Side-chain substitutions in a minibinder for a LytTr domain

The starting design is a 65-residue helical minibinder that sits against the strands and neighboring loops of its target, a LytTr DNA-binding domain protein from Erysipelotrichales. All structures and binding effects described here are computed, not measured.

Target sequence: MKVLIECEEDNELEVVIRCNKIDDEVRRIISLFEDKHFIIGKLDNRSYQIKIDDIYYLEANEDRAFIYCEDKVYETSLRLYELEDQLDPRLFVRISKSILLNLNKLDNVRALLNGRYEALLINRERLIITRHYVSSFKEKFGM

Starting design: SLGHLSPEERTYLRIVLKMLKPADAERIARYLSDRKITFDQFDDAYDDSGNNKDFVERADRLAAQ

Backbone model:
């Protein structure tokens, strides 16, 4: 097995696997890149691995953030900006100072008064997209 | 009563208040019902706040003026 490292100032991190078949060794290498699938959350003094795909939105409150799933809420000691650094920015969009929304959990939006939007989630929760965040939300949603 | 608010204002209010602790939500709803704060003041306080605690404190300060 050969390893090539090509470090240039403008390079994005990239891994290229050249092989003649996808075997267990190749699968092991691929598995090293799956560690972004979970965030640790706490509920009732228990720690859980929370699948990122199960997260509806994240809410900051004081020094903590809350992870809202379909019917459960977990706590994390990570702050919202730390969560933003770990999450896919194409999917998790800031809709207010305190809320990151998973676009895969968004059902629809509608305009409200004074330049706000209402976001309806697929579990039927409703959230406000505040004025400062409407422009960036529209860009990511495709409006 | 919140009859002086438009249907859209009541919808926005309902969404925001559901995110608060019940006692805080009731208190802020009363500020609006008693006209101690205007809807525009409520709206600006929410938009300017960093979190729900900060929002509640801002609303309380406005109602005390």
């Amino acid at each position: 097995m050969k390893v090539l490292i090509e470090c240039e100032e403008d390079n994005e991190l990239e891994v290229v696997i050249r092989c003649n078949k996808i075997d267990d060794e190749v699968r092991r290498i691929i598995s090293l890149f799956e560690d972004k699938h979970f965030i640790i959350g706490k509920l009732d003094n228990r720690s859980y691995q929370i699948k990122i795909d199960d997260i509806y939105y994240l809410e900051a409150n004081e020094d903590r953030a809350f992870i809202y799933c379909e019917d459960k809420v977990y706590e994390t000691s990570l702050r919202l900006y730390e969560l933003e650094d770990q999450l896919d920015p194409r999917l998790f969009v800031r809709i207010s100072k305190s809320i990151l929304l998973n676009l895969n959990k968004l059902d629809n939006v509608r305009a409200l008064l004074n330049g706000r939007y209402e976001a309806l989630l697929i579990n039927r929760e409703r959230l406000i997209i505040t004025r400062h965040y409407v422009s960036s939300f529209k860009e990511k949603f495709g409006m | 009563s919140l009859g002086h608010l438009s249907p859209e204002e009541r919808t926005y209010l309902r969404i925001v208040l559901k995110m608060l602790k019940p006692a805080d939500a009731e208190r802020i709803a009363r500020y609006l019902s008693d006209r101690k704060i205007t809807f525009d003041q409520f709206d600006d306080a929410y938009d300017d706040s960093g979190n729900n605690k900060d929002f509640v404190e801002r609303a309380d300060r406005l109602a005390a003026q």

The binder's first helix provides mostly nonpolar contacts. Its Y12 lies against target R116 and I128, I15 rests on target E118, R126, L127 and I128, and M19 meets target I99 and L127. The third helix presents the acidic D43, D44 and D47 to a basic patch formed by target R116 and R131. In the fourth helix, N52 hydrogen bonds to target E59, and K53 pairs with target E62. Each candidate carries one substitution and is compared with its parent, the best design up to that point.

The first candidate, M19E in helix 1, is predicted to be deleterious. Methionine lies against target I99 and L127, whereas the glutamate variant cannot be placed reliably, so its contacts are unknown. A negative charge may be unwelcome beside these hydrophobic residues and the acidic target E59. The starting design remains the parent.

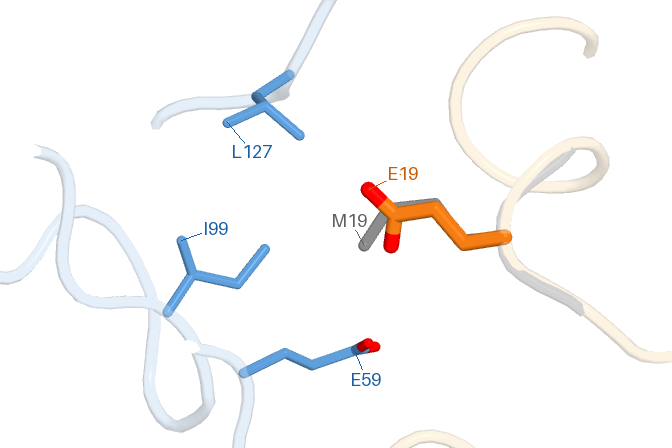
M19E laid onto the parent's pose, with the old side chain in gray, the new one in orange, and target E59, I99 and L127 in blue. Dashes in these pictures mark polar contacts in a single prediction; some don't hold up in repeat predictions, and the text doesn't count them.

With E8D, also in helix 1, the modelled interface improves. Glutamate only grazes target L113, but aspartate forms a salt bridge with target R110 and rests against L112. Binder M19 also gains contact with target E59. The charge is unchanged, so the benefit probably comes from geometry, with the shorter side chain holding its carboxylate where the arginine can meet it. This candidate becomes the parent.

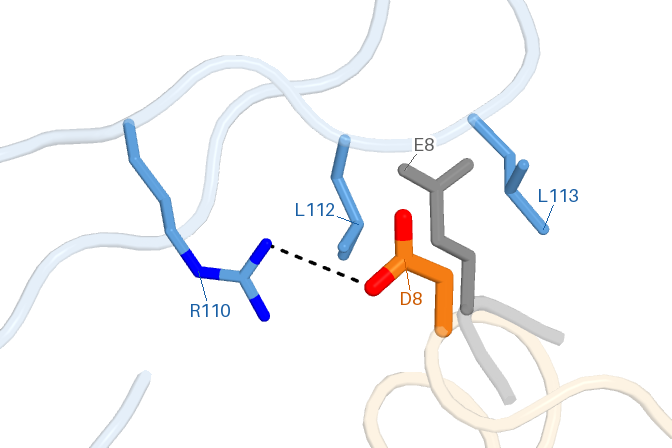
E8D beside target R110, L112 and L113.

N52R, in helix 4, gives much higher predicted affinity. Asparagine offers a hydrogen bond to target E59; arginine lies along that glutamate, forms a salt bridge with it and hydrogen bonds to target Y68. Elsewhere, binder D47 shifts its packing from target R116 to T130, where it also hydrogen bonds, while binder Y12 and D43 lose hydrogen bonds to target R116 and N114, respectively. A positive charge suits an acidic neighbor, but amid these rearrangements the arginine's own contacts need not be the source of the gain. N52R is carried forward.

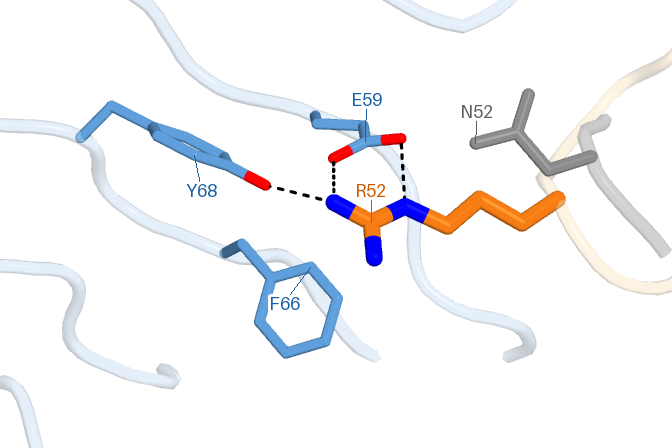
N52R with target E59, F66 and Y68.

The predicted effect of D43A, in helix 3, is positive. Aspartate makes salt bridges with target R116 and R131, and alanine retains only a glancing contact with R116. However, binder D44 and D47 now pair with that arginine, although D47 loses its hydrogen bond to target T130. One reading is that the clustered acids were competing for the same partners, and removing one lets the others settle. The new parent includes D43A.

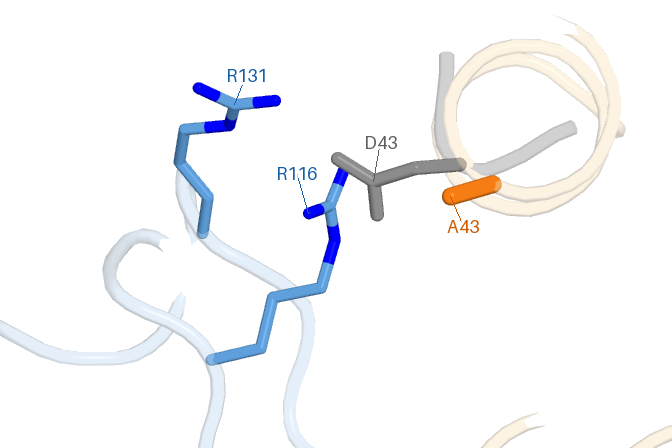
D43A next to target R116 and R131.

D40T, a turn earlier in the same helix, is predicted to be neutral. Aspartate only brushes target N114, and threonine has no consistent partner, so little seems to be at stake at this edge of the interface. The parent is unchanged.

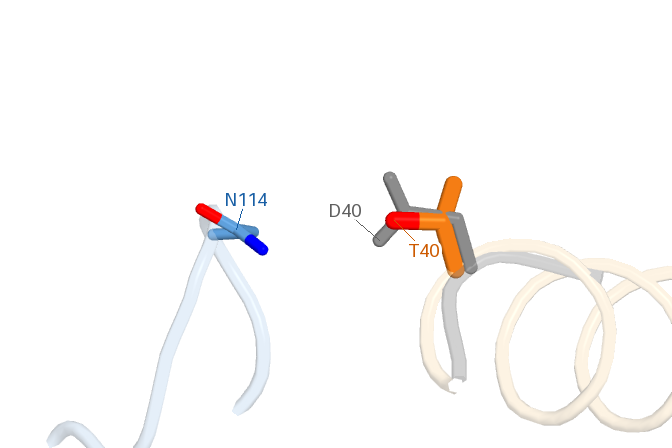
D40T near target N114.

When D47W is introduced into helix 3, the modelled interface deteriorates sharply. Aspartate pairs with target R116 and R131 and touches T130. Tryptophan lies against target T130, R131 and H132 but cannot form salt bridges. Binder D44 also loses its bridges to the arginines, and binder Y46 leaves target I128. This basic patch appears to need a negative charge at position 47 more than added surface, and the substitution is dropped.

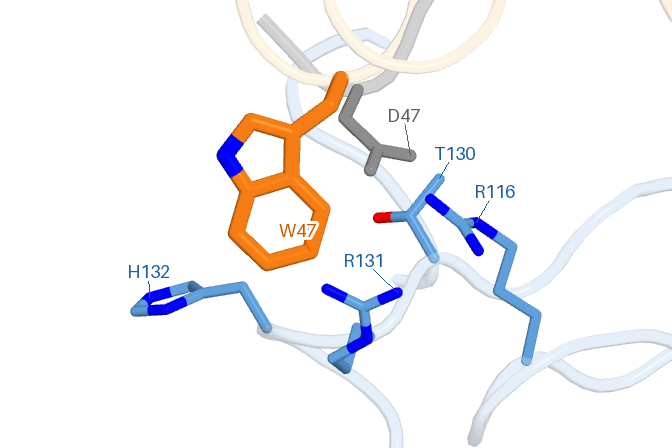
D47W among target R116, T130, R131 and H132.

L13A leaves predicted affinity about where it was. Neither leucine nor alanine at this helix 1 position makes lasting contact with the target, which is consistent with the lack of effect. The parent keeps its leucine.

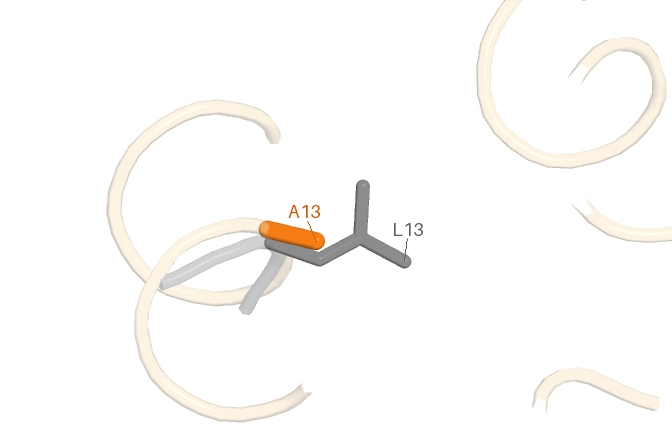
L13A, with no target residue near enough to draw.

For S49Q, in the loop after helix 3, the predicted effect is negative. Serine skims target K97 and S98, and glutamine skims only K97. Binder N51 loses contact with target A60, while binder Y12 and M19 gain contacts with target L113 and E59. The larger side chain may disturb the loop, but these mixed changes give no clear explanation. Serine stays.

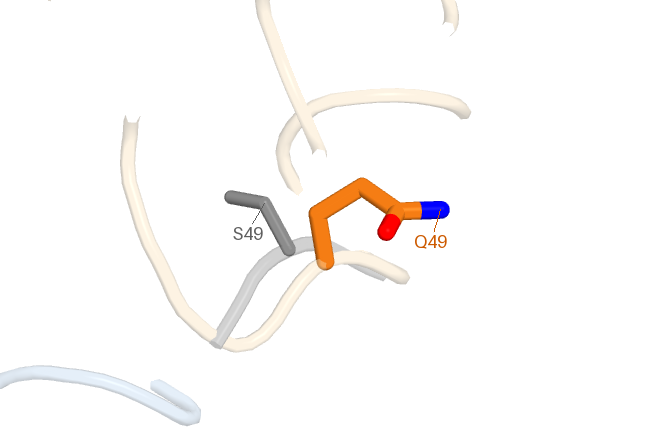
S49Q, with no target residue within drawing range.

D48Q, at the end of helix 3, makes no appreciable difference to the modelled interface. Both residues have a backbone hydrogen bond with target K97, and such a bond can survive a change in side-chain length or charge. The substitution is not retained.

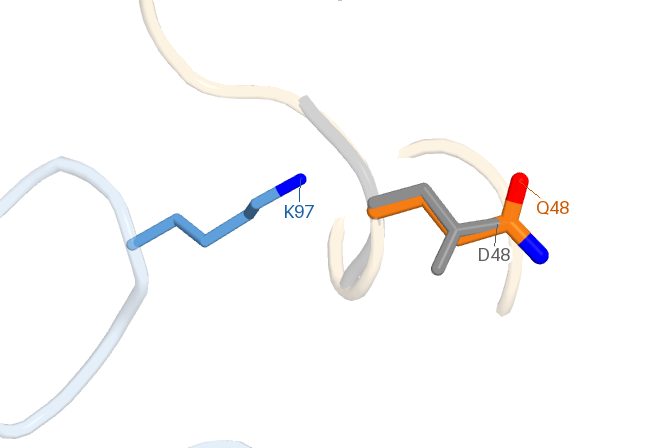
D48Q alongside target K97.

R52P is predicted to be neutral. Proline gives up the salt bridge with target E59 and the hydrogen bond to Y68, keeping only faint contact with E59 and A60, while binder Y12 gains contact with target L113. Given the large effect of N52R, the contacts do not explain this tolerance. Proline often fits well at the start of a helix, which might compensate. The parent keeps arginine.

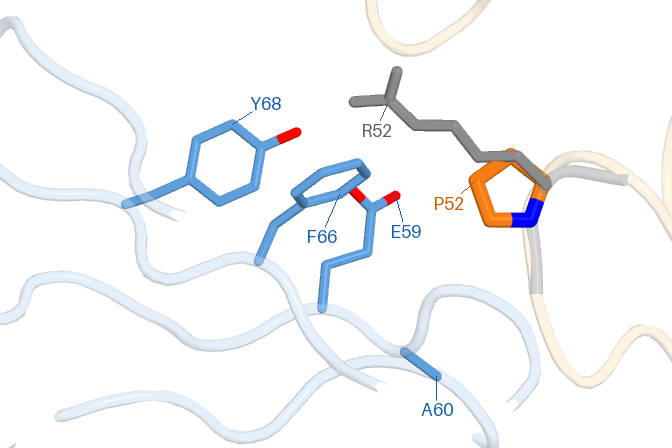
R52P with target E59, A60, F66 and Y68.

Predicted affinity is higher with D47E. Glutamate keeps the salt bridge with target R116 and the contact with T130, but not the bridge with R131. Binder Y12, M19 and R52 gain contacts with target L113, E59 and F66, respectively. The longer acid may preserve its pairing while letting the rest of the binder seat better. Binder D44 and Y46 lose the same contacts as with tryptophan, suggesting that those losses alone did not cause the earlier decline. This candidate becomes the parent.

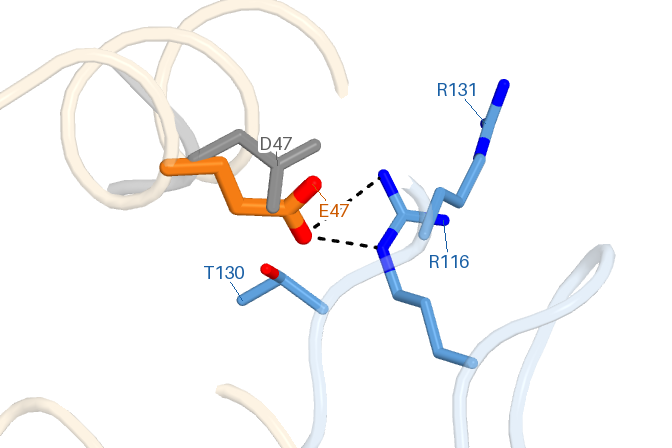
D47E facing target R116, T130 and R131.

G50W has essentially no predicted effect. The loop glycine sits at the fringe of target A60, K97 and S98, and tryptophan rests against K97. There seems to be room for a large ring here but little reward for it, and glycine is kept.

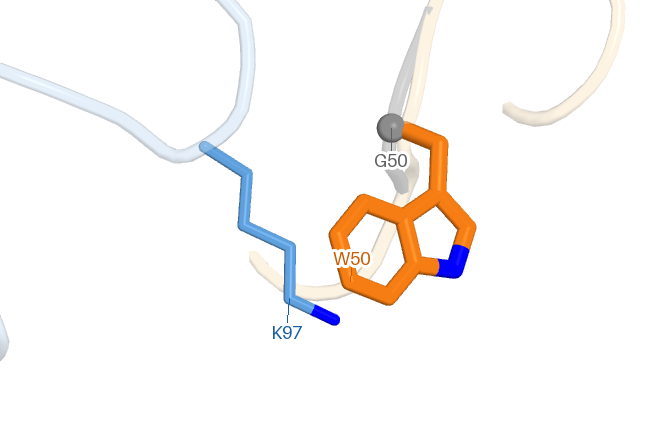
G50W beside target K97.

At the binder's N-terminus, S1N is predicted to be neutral. Neither side chain engages the target in a sustained way, and the parent stays as it is.

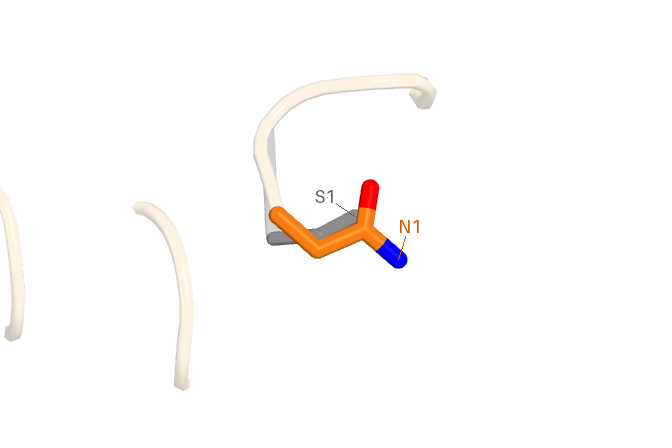
S1N, with no target residue close enough to show.

With N51G, the modelled interface neither improves nor deteriorates. The loop asparagine rests on target A60, whereas glycine scarcely reaches A60 and S98. Binder M19 and R52 lose packing against target E59, but binder K53 gains a salt bridge with target E62, so the changes may cancel. The candidate is set aside.

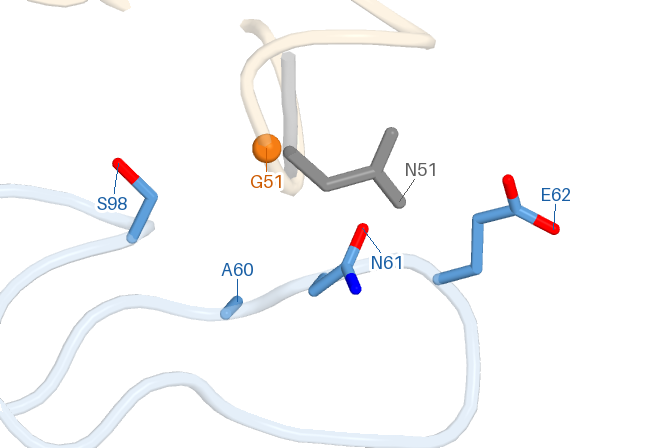
N51G near target A60, N61, E62 and S98.

M19G leaves predicted affinity roughly unchanged. Methionine's contacts with target E59 and I99 disappear, and binder D44 regains a salt bridge with target R131. Since the side chain can be removed altogether, the penalty for M19E more likely came from adding a charge than from losing methionine, although that candidate had a different parent. Methionine stays.

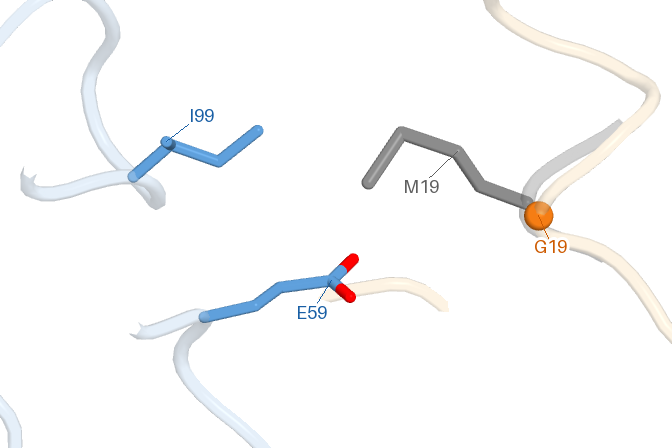
M19G with target E59 and I99.

The predicted effect of R52S is neutral. Serine hydrogen bonds to target E59, replacing arginine's salt bridge and its contacts with target F66 and Y68, while binder D44 pairs with target R131. As with proline, the arginine's contacts appear dispensable in a later parent, leaving its large advantage over asparagine unexplained. The parent is retained.

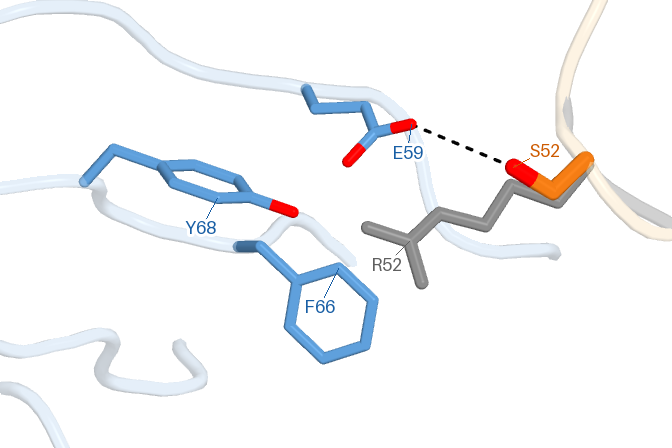
R52S next to target E59, F66 and Y68.

M19N yields about the same predicted affinity as the parent. Asparagine exchanges methionine's contacts with target E59 and I99 for packing and a hydrogen bond with target Y68. Tolerance of an uncharged polar residue supports the idea that charge was the difficulty with glutamate. The substitution is not carried forward.

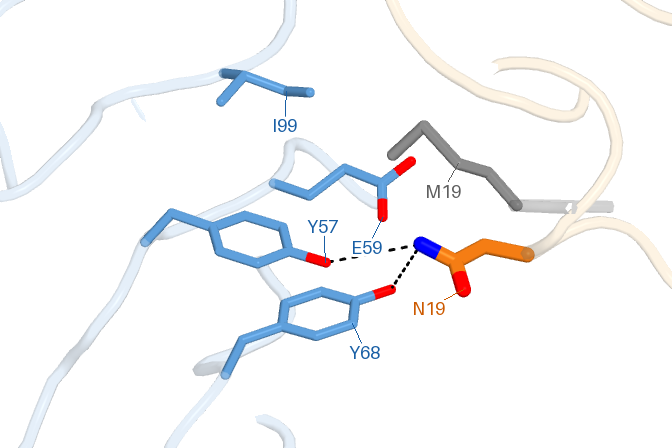
M19N among target Y57, E59, Y68 and I99.

I15Q, in helix 1, lowers predicted affinity. Isoleucine spans target E118, R126, L127 and I128, while glutamine keeps only R126 and I128. Even charged residues have nonpolar stems, and a branched hydrocarbon probably covers this strand surface better than a flexible polar amide. Isoleucine remains.

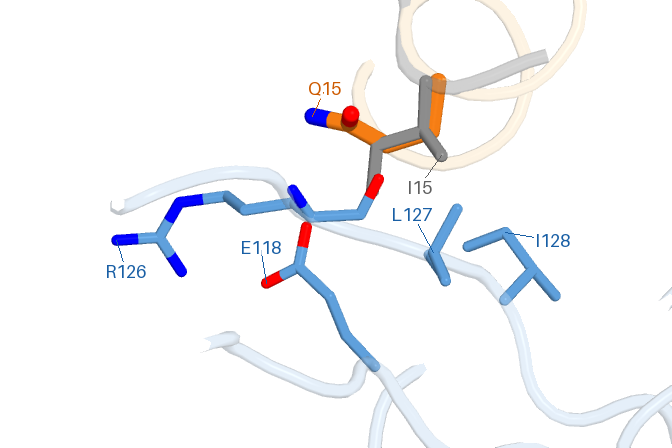
I15Q against target E118, R126, L127 and I128.

D48E is predicted to be neutral. The backbone hydrogen bond with target K97 persists, as it does with glutamine, again suggesting that the side chain matters little here. The parent keeps aspartate.

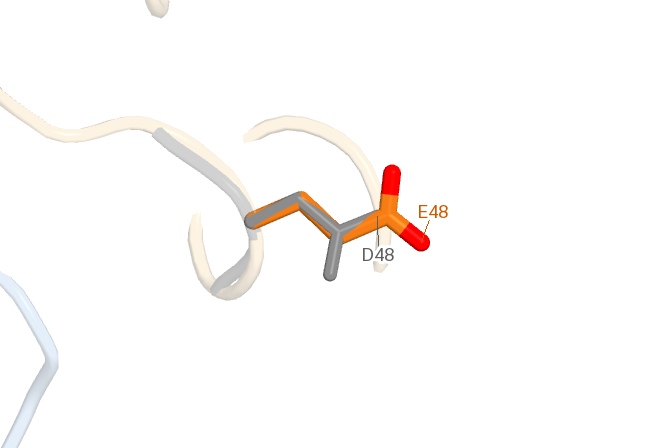
D48E, with no target residue near enough to be drawn.

The best design overall combines E8D, D43A, D47E and N52R. Its interface is modelled with confidence, and its predicted affinity is much higher than that of the starting design.

Final design: SLGHLSPDERTYLRIVLKMLKPADAERIARYLSDRKITFDQFADAYEDSGNRKDFVERADRLAAQ

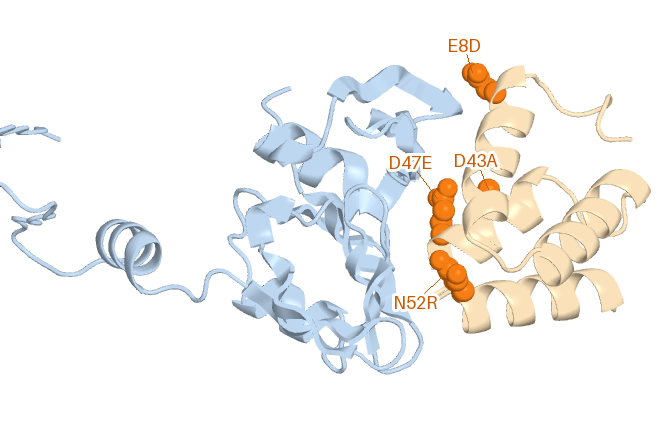
The whole final complex, with the target in pale blue, the binder in pale orange and the side chains that differ from the start as orange spheres.

Against this target, the predictions favor a nonpolar face on helix 1 supported by well-placed acids. Binder I15 covers the strand surface around target L127 and I128, where a hydrophobic side chain is preferred to glutamine. Binder E9, T11, Y12 and F39 add packing around target L112 and L113, although no candidate tests them. Acid length matters: the short aspartate is favored at binder position 8, facing target R110, and the longer glutamate at position 47, facing target R116. Nearby, at position 43, a small alanine does better than another aspartate.

At binder position 52, beside target E59, arginine is strongly favored over asparagine, yet proline and serine do about as well in later parents, so a positive charge does not appear essential. Binder positions 19 and 48 also touch the target while tolerating several side chains. The changes the predictions advise avoiding are glutamate at 19, glutamine at 15 or in the loop at 49, and above all a bulky aromatic in place of the acid at 47.